The target is ATP synthase subunit delta from Bacteroidota.

Target sequence: MNTARIAVRYAKALFDLALEKNAVNGVYRDMKNISLLCTMDEVKSVISNPVIPLQKRKDAIIALAGDGADKLTINFIDLIFTHGRGEYLAAAARNFMDLTRRHRGIRQVTLTTAVPVSGEMKREMAALLDDQDPGKIEFNEQTDKSIIGGFILRVDDSYIDASVRNRLNRFRKEFSLAGYAE

Starting minibinder: MRRRAIREALRAYRKYAAAGDPEKAYDELYAILENAGFPLDEIAKIALIAKEGKFTDEEVIREFE

Computed backbone of the complex, before any changes:
């Protein structure tokens, strides 16, 4: 409970300042990268390891953020580690991303298909989604031949897997339970 | 009250940052603002602004009025 409140406060400070500096997009990209990196056990162990000197822990995380990281991102990492709050970095990054999405009302939509869709179809799908909430949909396309056919549609944390791969996997499972195909 | 605390915190920050002691710069800024009753999110924001160094004391104070 206190952990969540501390992380939210750091994220709010970063978000408010990023808004004022027109740096929200760059810091959002950096926070997304940091959030992903913090899921790795190696990174978690660096952040929480008291044997590693504070400066080295801070330097390692800044290096992982990359040469293209916004100065505000780097200053934020420095601040949070200098005050012994490095353990909240991952939560603060996620809260920053949530604040950004809420502020803009931007929803992430990813369409995964087995073959690339036409540019016209992509624009038509984006327009349909945008019609309900103009300018608030971030539409991304991915191609993944391993789904065989159909599509996977992801909206933020929710998804629909209508791929041929998924249908075949469910079919195999049903036949396996019935003793068919095994 | 808040204005004076912010001004004192920024001056303390600059003093120790110029002396090459960024840890003490943050520690002094935080101590001054915490004693004045500032919430953590305001303290963290003021610290980030101070580290960037692009704003006058009055510009920072105006944002937190």
């Amino acid at each position: 409970m206190n952990t969540a409140r501390i992380a939210v406060r750091y994220a709010k400070a970063l978000f408010d300042l990023a808004l004022e500096k027109n740096a929200v997009n760059g810091v959002y990209r950096d926070m997304k990268n940091i959030s992903l990196l913090c899921t790795m056990d190696e990174v978690k162990s660096v952040i929480s390891n008291p044997v590693i000197p504070l400066q080295k822990r801070k330097d390692a995380i800044i290096a992982l953020a990359g040469d293209g990281a916004d100065k505000l991102t780097i200053n934020f990492i420095d601040l949070i580690f200098t005050h012994g709050r490095g353990e909240y970095l991952a939560a603060a990054a996620r809260n920053f991303m949530d604040l950004t999405r809420r502020h803009r009302g931007i929803r992430q939509v990813t369409l995964t298909t087995a073959v690339p869709v036409s540019g016209e179809m992509k624009r038509e799908m984006a327009a349909l989604l945008d019609d309900q909430d103009p300018g608030k949909i971030e539409f991304n396309e991915q191609t993944d031949k391993s789904i065989i056919g159909g599509f996977i549609l992801r909206v933020d944390d929710s998804y629909i897997d209508a791929s041929v791969r998924n249908r075949l996997n469910r079919f195999r499972k049903e036949f396996s339970l019935a003793g068919y195909a095994e | 009250m808040r204005r004076r605390a912010i001004r004192e915190a920024l001056r303390a920050y600059r003093k120790y940052a110029a002396a090459g002691d960024p840890e003490k710069a943050y520690d002094e800024l935080y101590a001054i603002l915490e004693n004045a009753g500032f919430p953590l999110d305001e303290i963290a924001k003021i610290a980030l602004i101070a580290k960037e160094g692009k704003f006058t004391d009055e510009e920072v104070i105006r944002e937190f009025e």

All structures and outcomes here are computed rather than measured, so real binding may differ.

Consider E63Y, in the binder's fourth helix. The starting design has no reliable placement on the target, so E63 has no known partners. Does the change raise, lower, or preserve predicted binding? It lowers it. This candidate can't be placed either, leaving no contacts to explain the drop, and the starting design remains the current lead.

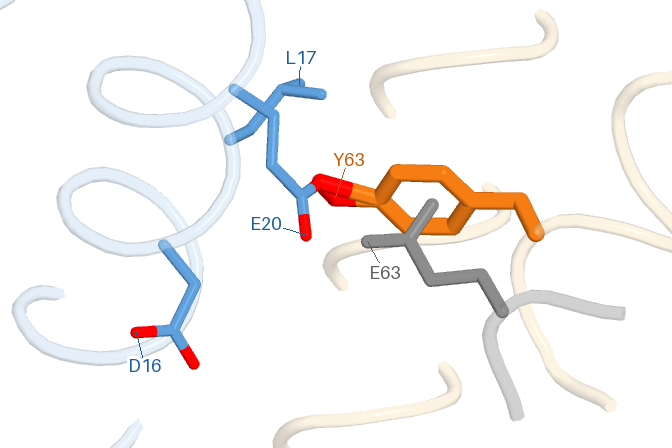
E63Y, with the old side chain in gray, the new one in orange, and target residues D16, L17 and E20 in blue. These views use one predicted model apiece and draw its polar contacts as dashes; only those that persist from model to model count as bonds in the text.

Does A44D, which puts a negative charge on the third helix in place of an alanine with unknown contacts, hurt predicted binding? Yes, it does. The binder's position is still uncertain, so the cause is unclear.

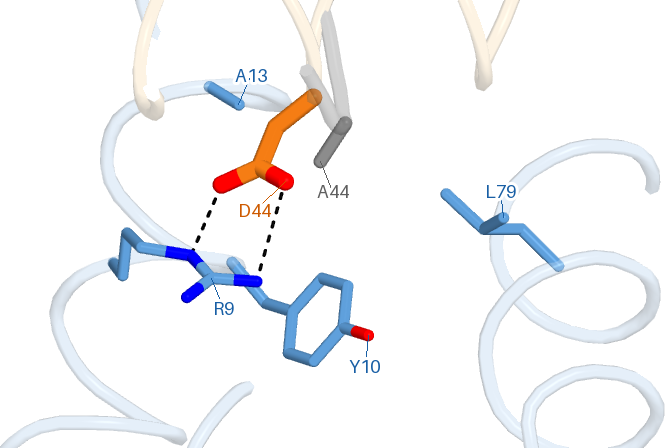
A44D, shown with target residues R9, Y10, A13 and L79.

True or false: L40M, swapping a third-helix leucine with no established partners for a more flexible methionine, is predicted to bind less tightly than the current lead. True. Both side chains are hydrophobic, and without a trustworthy complex we can't say what separates them.

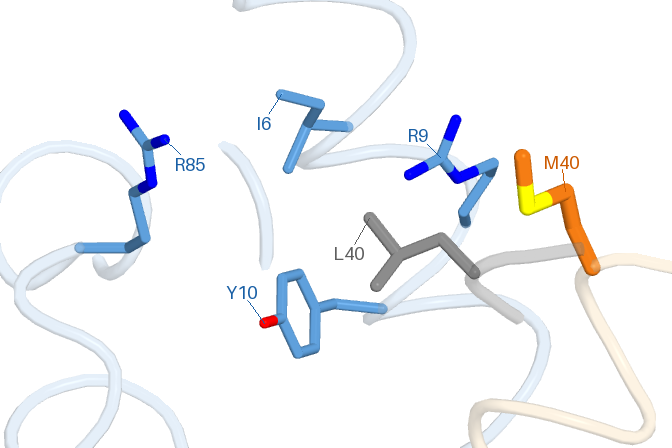
L40M, shown with target residues I6, R9, Y10 and R85.

Take F55R, in the loop after the binder's third helix, where the phenylalanine's contacts are likewise unknown. Does predicted binding rise, fall, or hold? It rises sharply, and this candidate becomes the current lead. The binder now has a well-defined position, with R55 forming a salt bridge to the target's E20. A long, positive side chain probably suits that acidic neighbor better than an oily ring does.

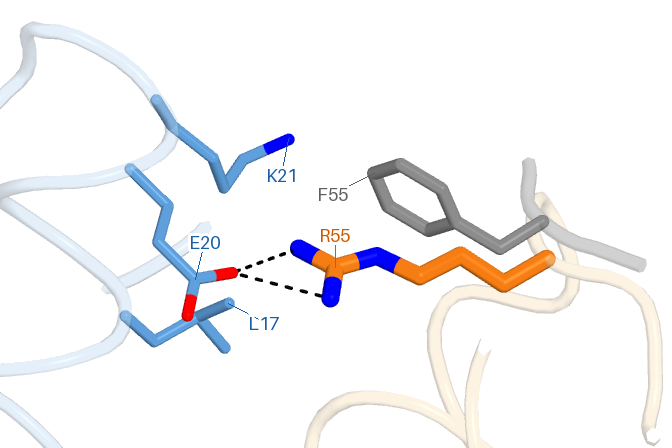
F55R, shown with target residues L17, E20 and K21.

Does R55Y, replacing the arginine that pairs with the target's E20, hurt modelled binding? Yes, so R55 stays. The tyrosine makes a hydrogen bond to the target's K21 instead, which seems a poor trade for the charge pair.

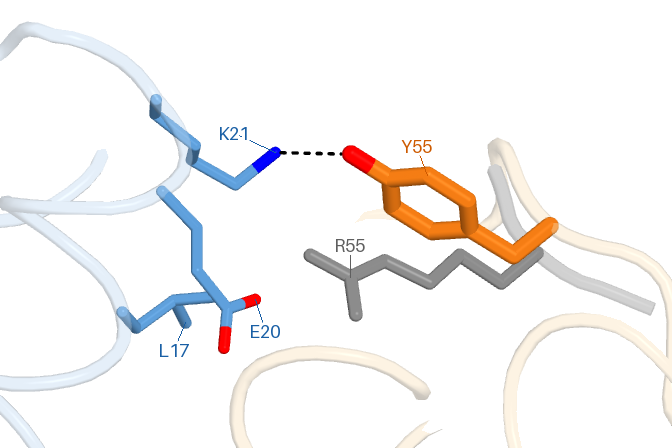
R55Y, shown with target residues L17, E20 and K21.

On the binder's second helix, E23 rests against the target's L54 and T82. True or false: E23K is expected to bind less tightly. False; predicted binding is far tighter, and K23 joins R55 in the current lead. The lysine touches only T82 and forms no salt bridge, so direct contacts don't explain the gain. Reversing the charge may help at longer range or within the binder itself.

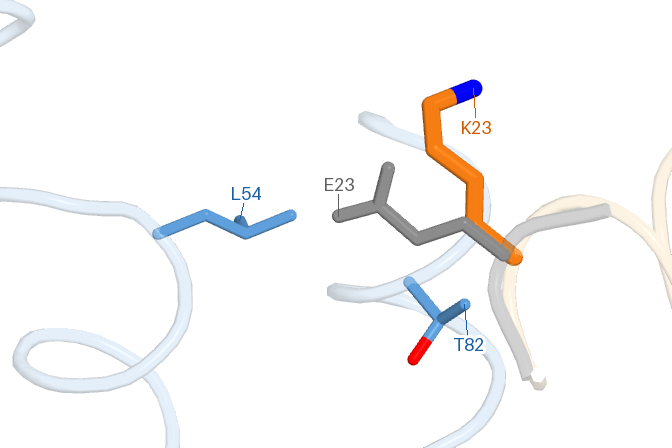
E23K, shown with target residues L54 and T82.

Consider D27P, at a second-helix aspartate that only grazes the target's H83. Does it strengthen, weaken, or preserve predicted binding? It roughly preserves it, and the change isn't kept. P27 has no consistent contact with the target, while the binder's L48 picks up the target's L72. Proline often disrupts helices, but it appears tolerated here, and the aspartate was probably contributing little.

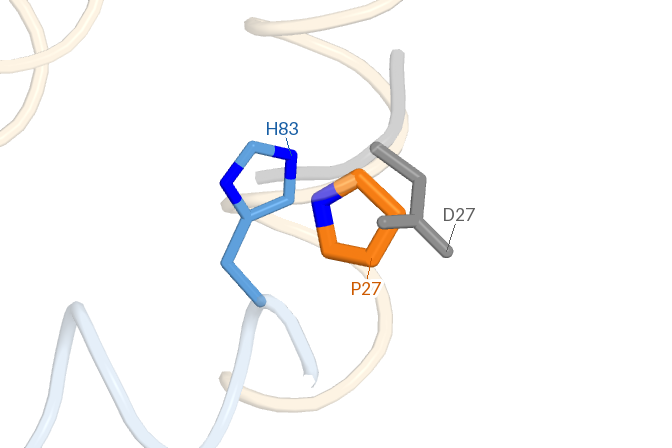
D27P, shown with target residue H83.

The binder's Y26, on the second helix, lies against the target's L79 and H83 and hydrogen-bonds to the latter. Its D41, on the third, contacts the target's R9 and K12, with a salt bridge to R9. Does Y26T/D41Y hurt predicted binding? Yes, badly. T26 touches the target's T82 instead, and Y41 meets K12, A13 and D16, hydrogen-bonding to D16. The binder's Y30 also gains a hydrogen bond to the target's Y10. Losing either the ring at 26 or the charge at 41 could be responsible, and this candidate can't separate them.

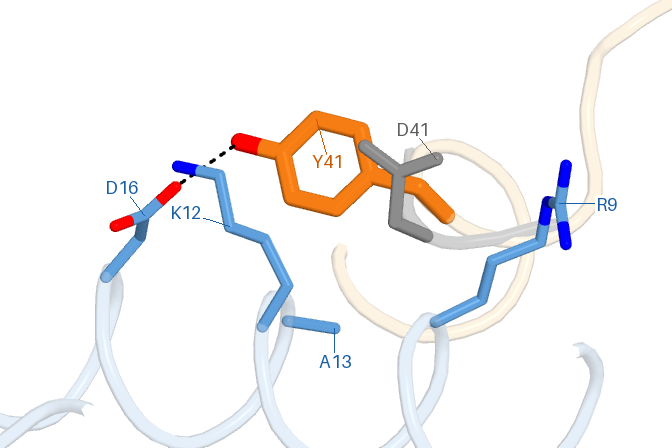
D41Y, shown with target residues R9, K12, A13 and D16.

In the current lead, L40 nestles against the target's I6, R9 and Y10. True or false: L40F weakens predicted binding. True, and by a wide margin. The binder no longer settles into a reliable position, so there are no new contacts to reveal why phenylalanine fares so poorly.

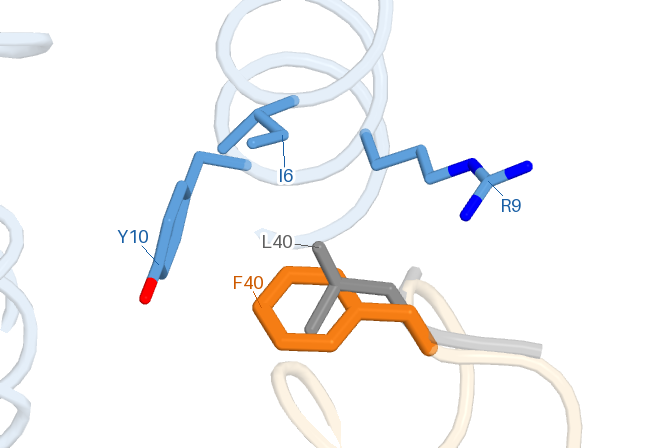
L40F, shown with target residues I6, R9 and Y10.

Now take K23E/Y30R, both on the second helix, where K23 touches the target's T82 and Y30 its H83. Does predicted binding go up, go down, or stay level? It goes down. E23 keeps T82 and adds a salt bridge to the target's K58, while R30 lies against H83 and hydrogen-bonds to its backbone. Elsewhere, the binder's Y26 and L48 gain contacts with the target's D78 and L72 respectively, but the binder's K51 loses its salt bridge to D78. Undoing the helpful E23K is a likely cause, though Y30R's share is unknown.

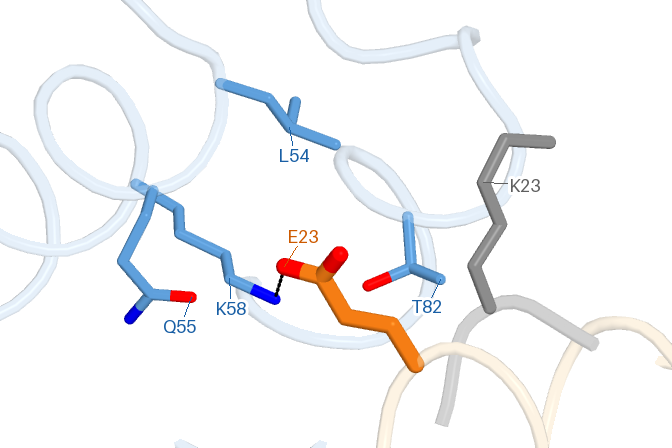
K23E, shown with target residues L54, Q55, K58 and T82.

Does A44Y, enlarging the small third-helix residue that now sits against the target's Y10, hurt modelled binding? Yes, severely, and the binder can no longer be placed with confidence. Since aspartate also lost ground here, the helix may pass too close to the target to fit much more than alanine's methyl group.

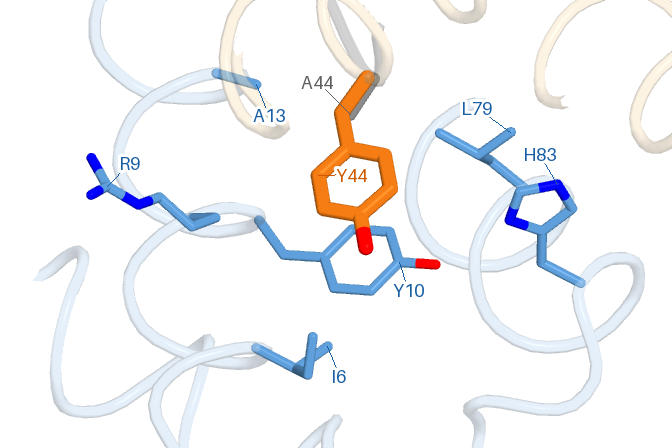
A44Y, shown with target residues I6, R9, Y10, A13, L79 and H83.

True or false: D41Y alone, removing the aspartate that pairs with the target's R9 and touches its K12, is predicted to bind less tightly. True, much less tightly. Y41 again contacts the target's K12, A13 and D16, with a hydrogen bond to D16. This change can therefore cause a large loss without Y26T. A compact acid probably suits the two basic neighbors better than a bulky, neutral ring.

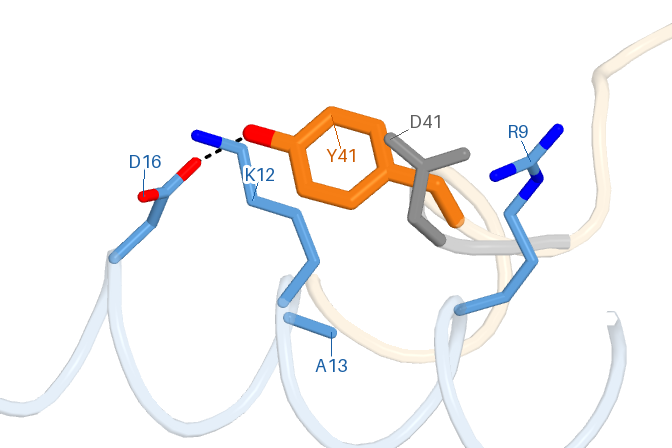
D41Y, shown with target residues R9, K12, A13 and D16.

Consider L40Y, at the leucine tucked against the target's I6, R9 and Y10. Does it raise, lower, or preserve computed binding? It raises it, and Y40 enters the current lead. The contacts don't account for this. Y40 touches only R9, and the binder's D41 loses its salt bridge to R9 and sits near the target's similarly negative D16. That bridge, then, appears dispensable in this setting. Given phenylalanine's result, tyrosine's hydroxyl may matter, though no hydrogen bond to the target appears.

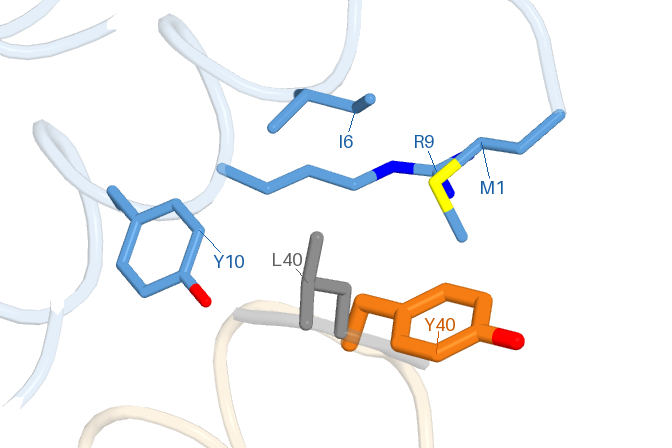
L40Y, shown with target residues M1, I6, R9 and Y10.

The binder's K23 now only brushes the target's T82. Does K23T hurt predicted binding? Yes, so the lysine stays. Threonine makes the same faint contact, leaving packing an unlikely explanation. With lysine ahead of both an acidic and a neutral residue, positive charge may be what counts.

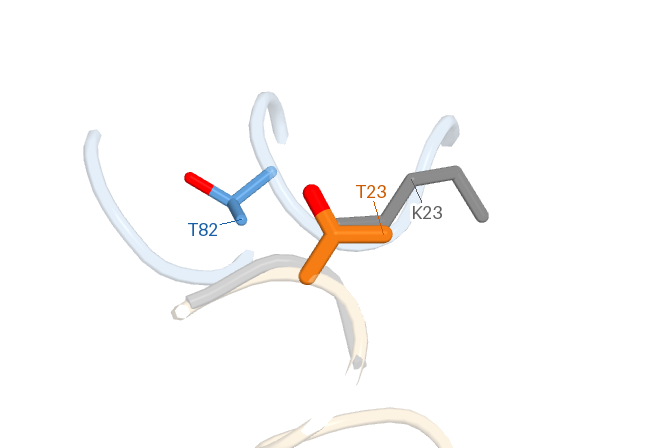
K23T, shown with target residue T82.

In the current lead, Y30 leans on the target's H83 and Y40 on its R9. True or false: Y30F/Y40L is expected to bind less tightly. False; predicted binding improves, and both changes are kept. F30 reaches the target's L79 as well as H83, and L40 again contacts I6, R9 and Y10. The binder's D41 recovers its bridge to R9 and no longer crowds the target's D16.

With leucine restored, this candidate differs by Y30F alone from the lead that L40Y displaced, so the gain over that design belongs to F30. Dropping the hydroxyl plausibly lets the ring settle against the hydrophobic L79.

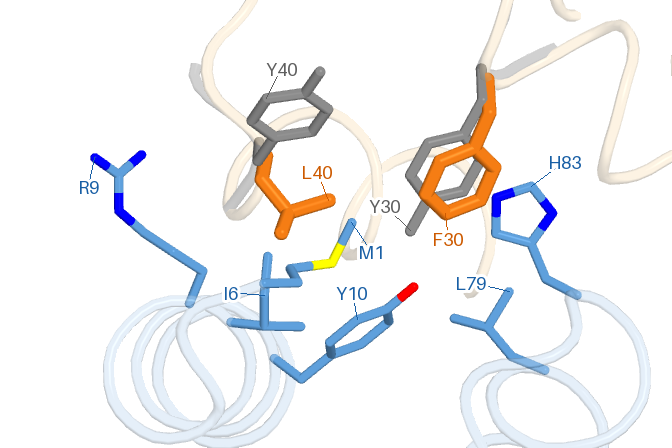
Y30F/Y40L, shown with target residues M1, I6, R9, Y10, L79 and H83.

Consider L40W/E63K. The binder's L40 contacts the target's I6, R9 and Y10, while its E63 lies near another negative charge, the target's E20. Does predicted binding rise, fall, or hold? It falls steeply. W40 keeps R9 and Y10 but loses I6, and K63 forms a salt bridge with E20. The binder's K45 switches its own bridge from E20 to the target's D16, and its K51 gains packing against the target's D78. Meanwhile, the binder's D41 loses both its bridge to R9 and its contact with K12. Tryptophan may disturb its neighbor, or K63 may compete with K45, but neither change is tested alone.

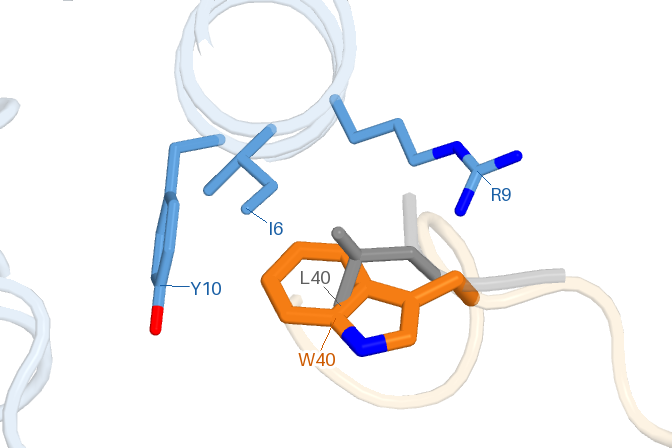
L40W, shown with target residues I6, R9 and Y10.

The best design overall is E23K/Y30F/F55R, which has a confidently modelled interface and far better predicted binding than the start.

Final sequence: MRRRAIREALRAYRKYAAAGDPKKAYDELFAILENAGFPLDEIAKIALIAKEGKRTDEEVIREFE

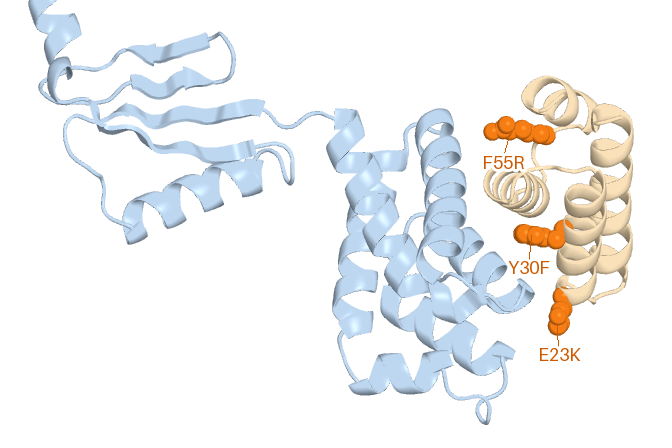
The final complex, with the target in pale blue, the binder in pale orange, and side chains that differ from the start as orange spheres.

So what does this target want from a binder? The predictions favor a hydrophobic center bordered by matched charges. On the binder's second helix, the aromatic Y26 and F30 cover the target's L79 and H83, with phenylalanine preferred to tyrosine at 30. On the third, a small A44 fits against the target's Y10, while A47, L48 and I49 together cover the target's L17, F76 and L79, although those three binder positions were never varied.

Around that center, the predictions favor aspartate at 41 facing the target's R9 and K12, arginine at 55 facing its E20, and lysine at 23, despite that residue's sparse contacts. The binder's K45, K51 and E52 add modelled salt bridges to the target's E20, D78 and K21 respectively. Binder position 40 accepts leucine or tyrosine but follows no simple size rule.

The changes to avoid, by these predictions, are methionine or phenylalanine at 40, tyrosine at 41, aspartate or tyrosine at 44, giving up the positive charge at 23 or 55, and the L40W/E63K pair. A new salt bridge or hydrogen bond is worth weighing against the contacts it displaces, since several candidates gain one and still lose predicted binding.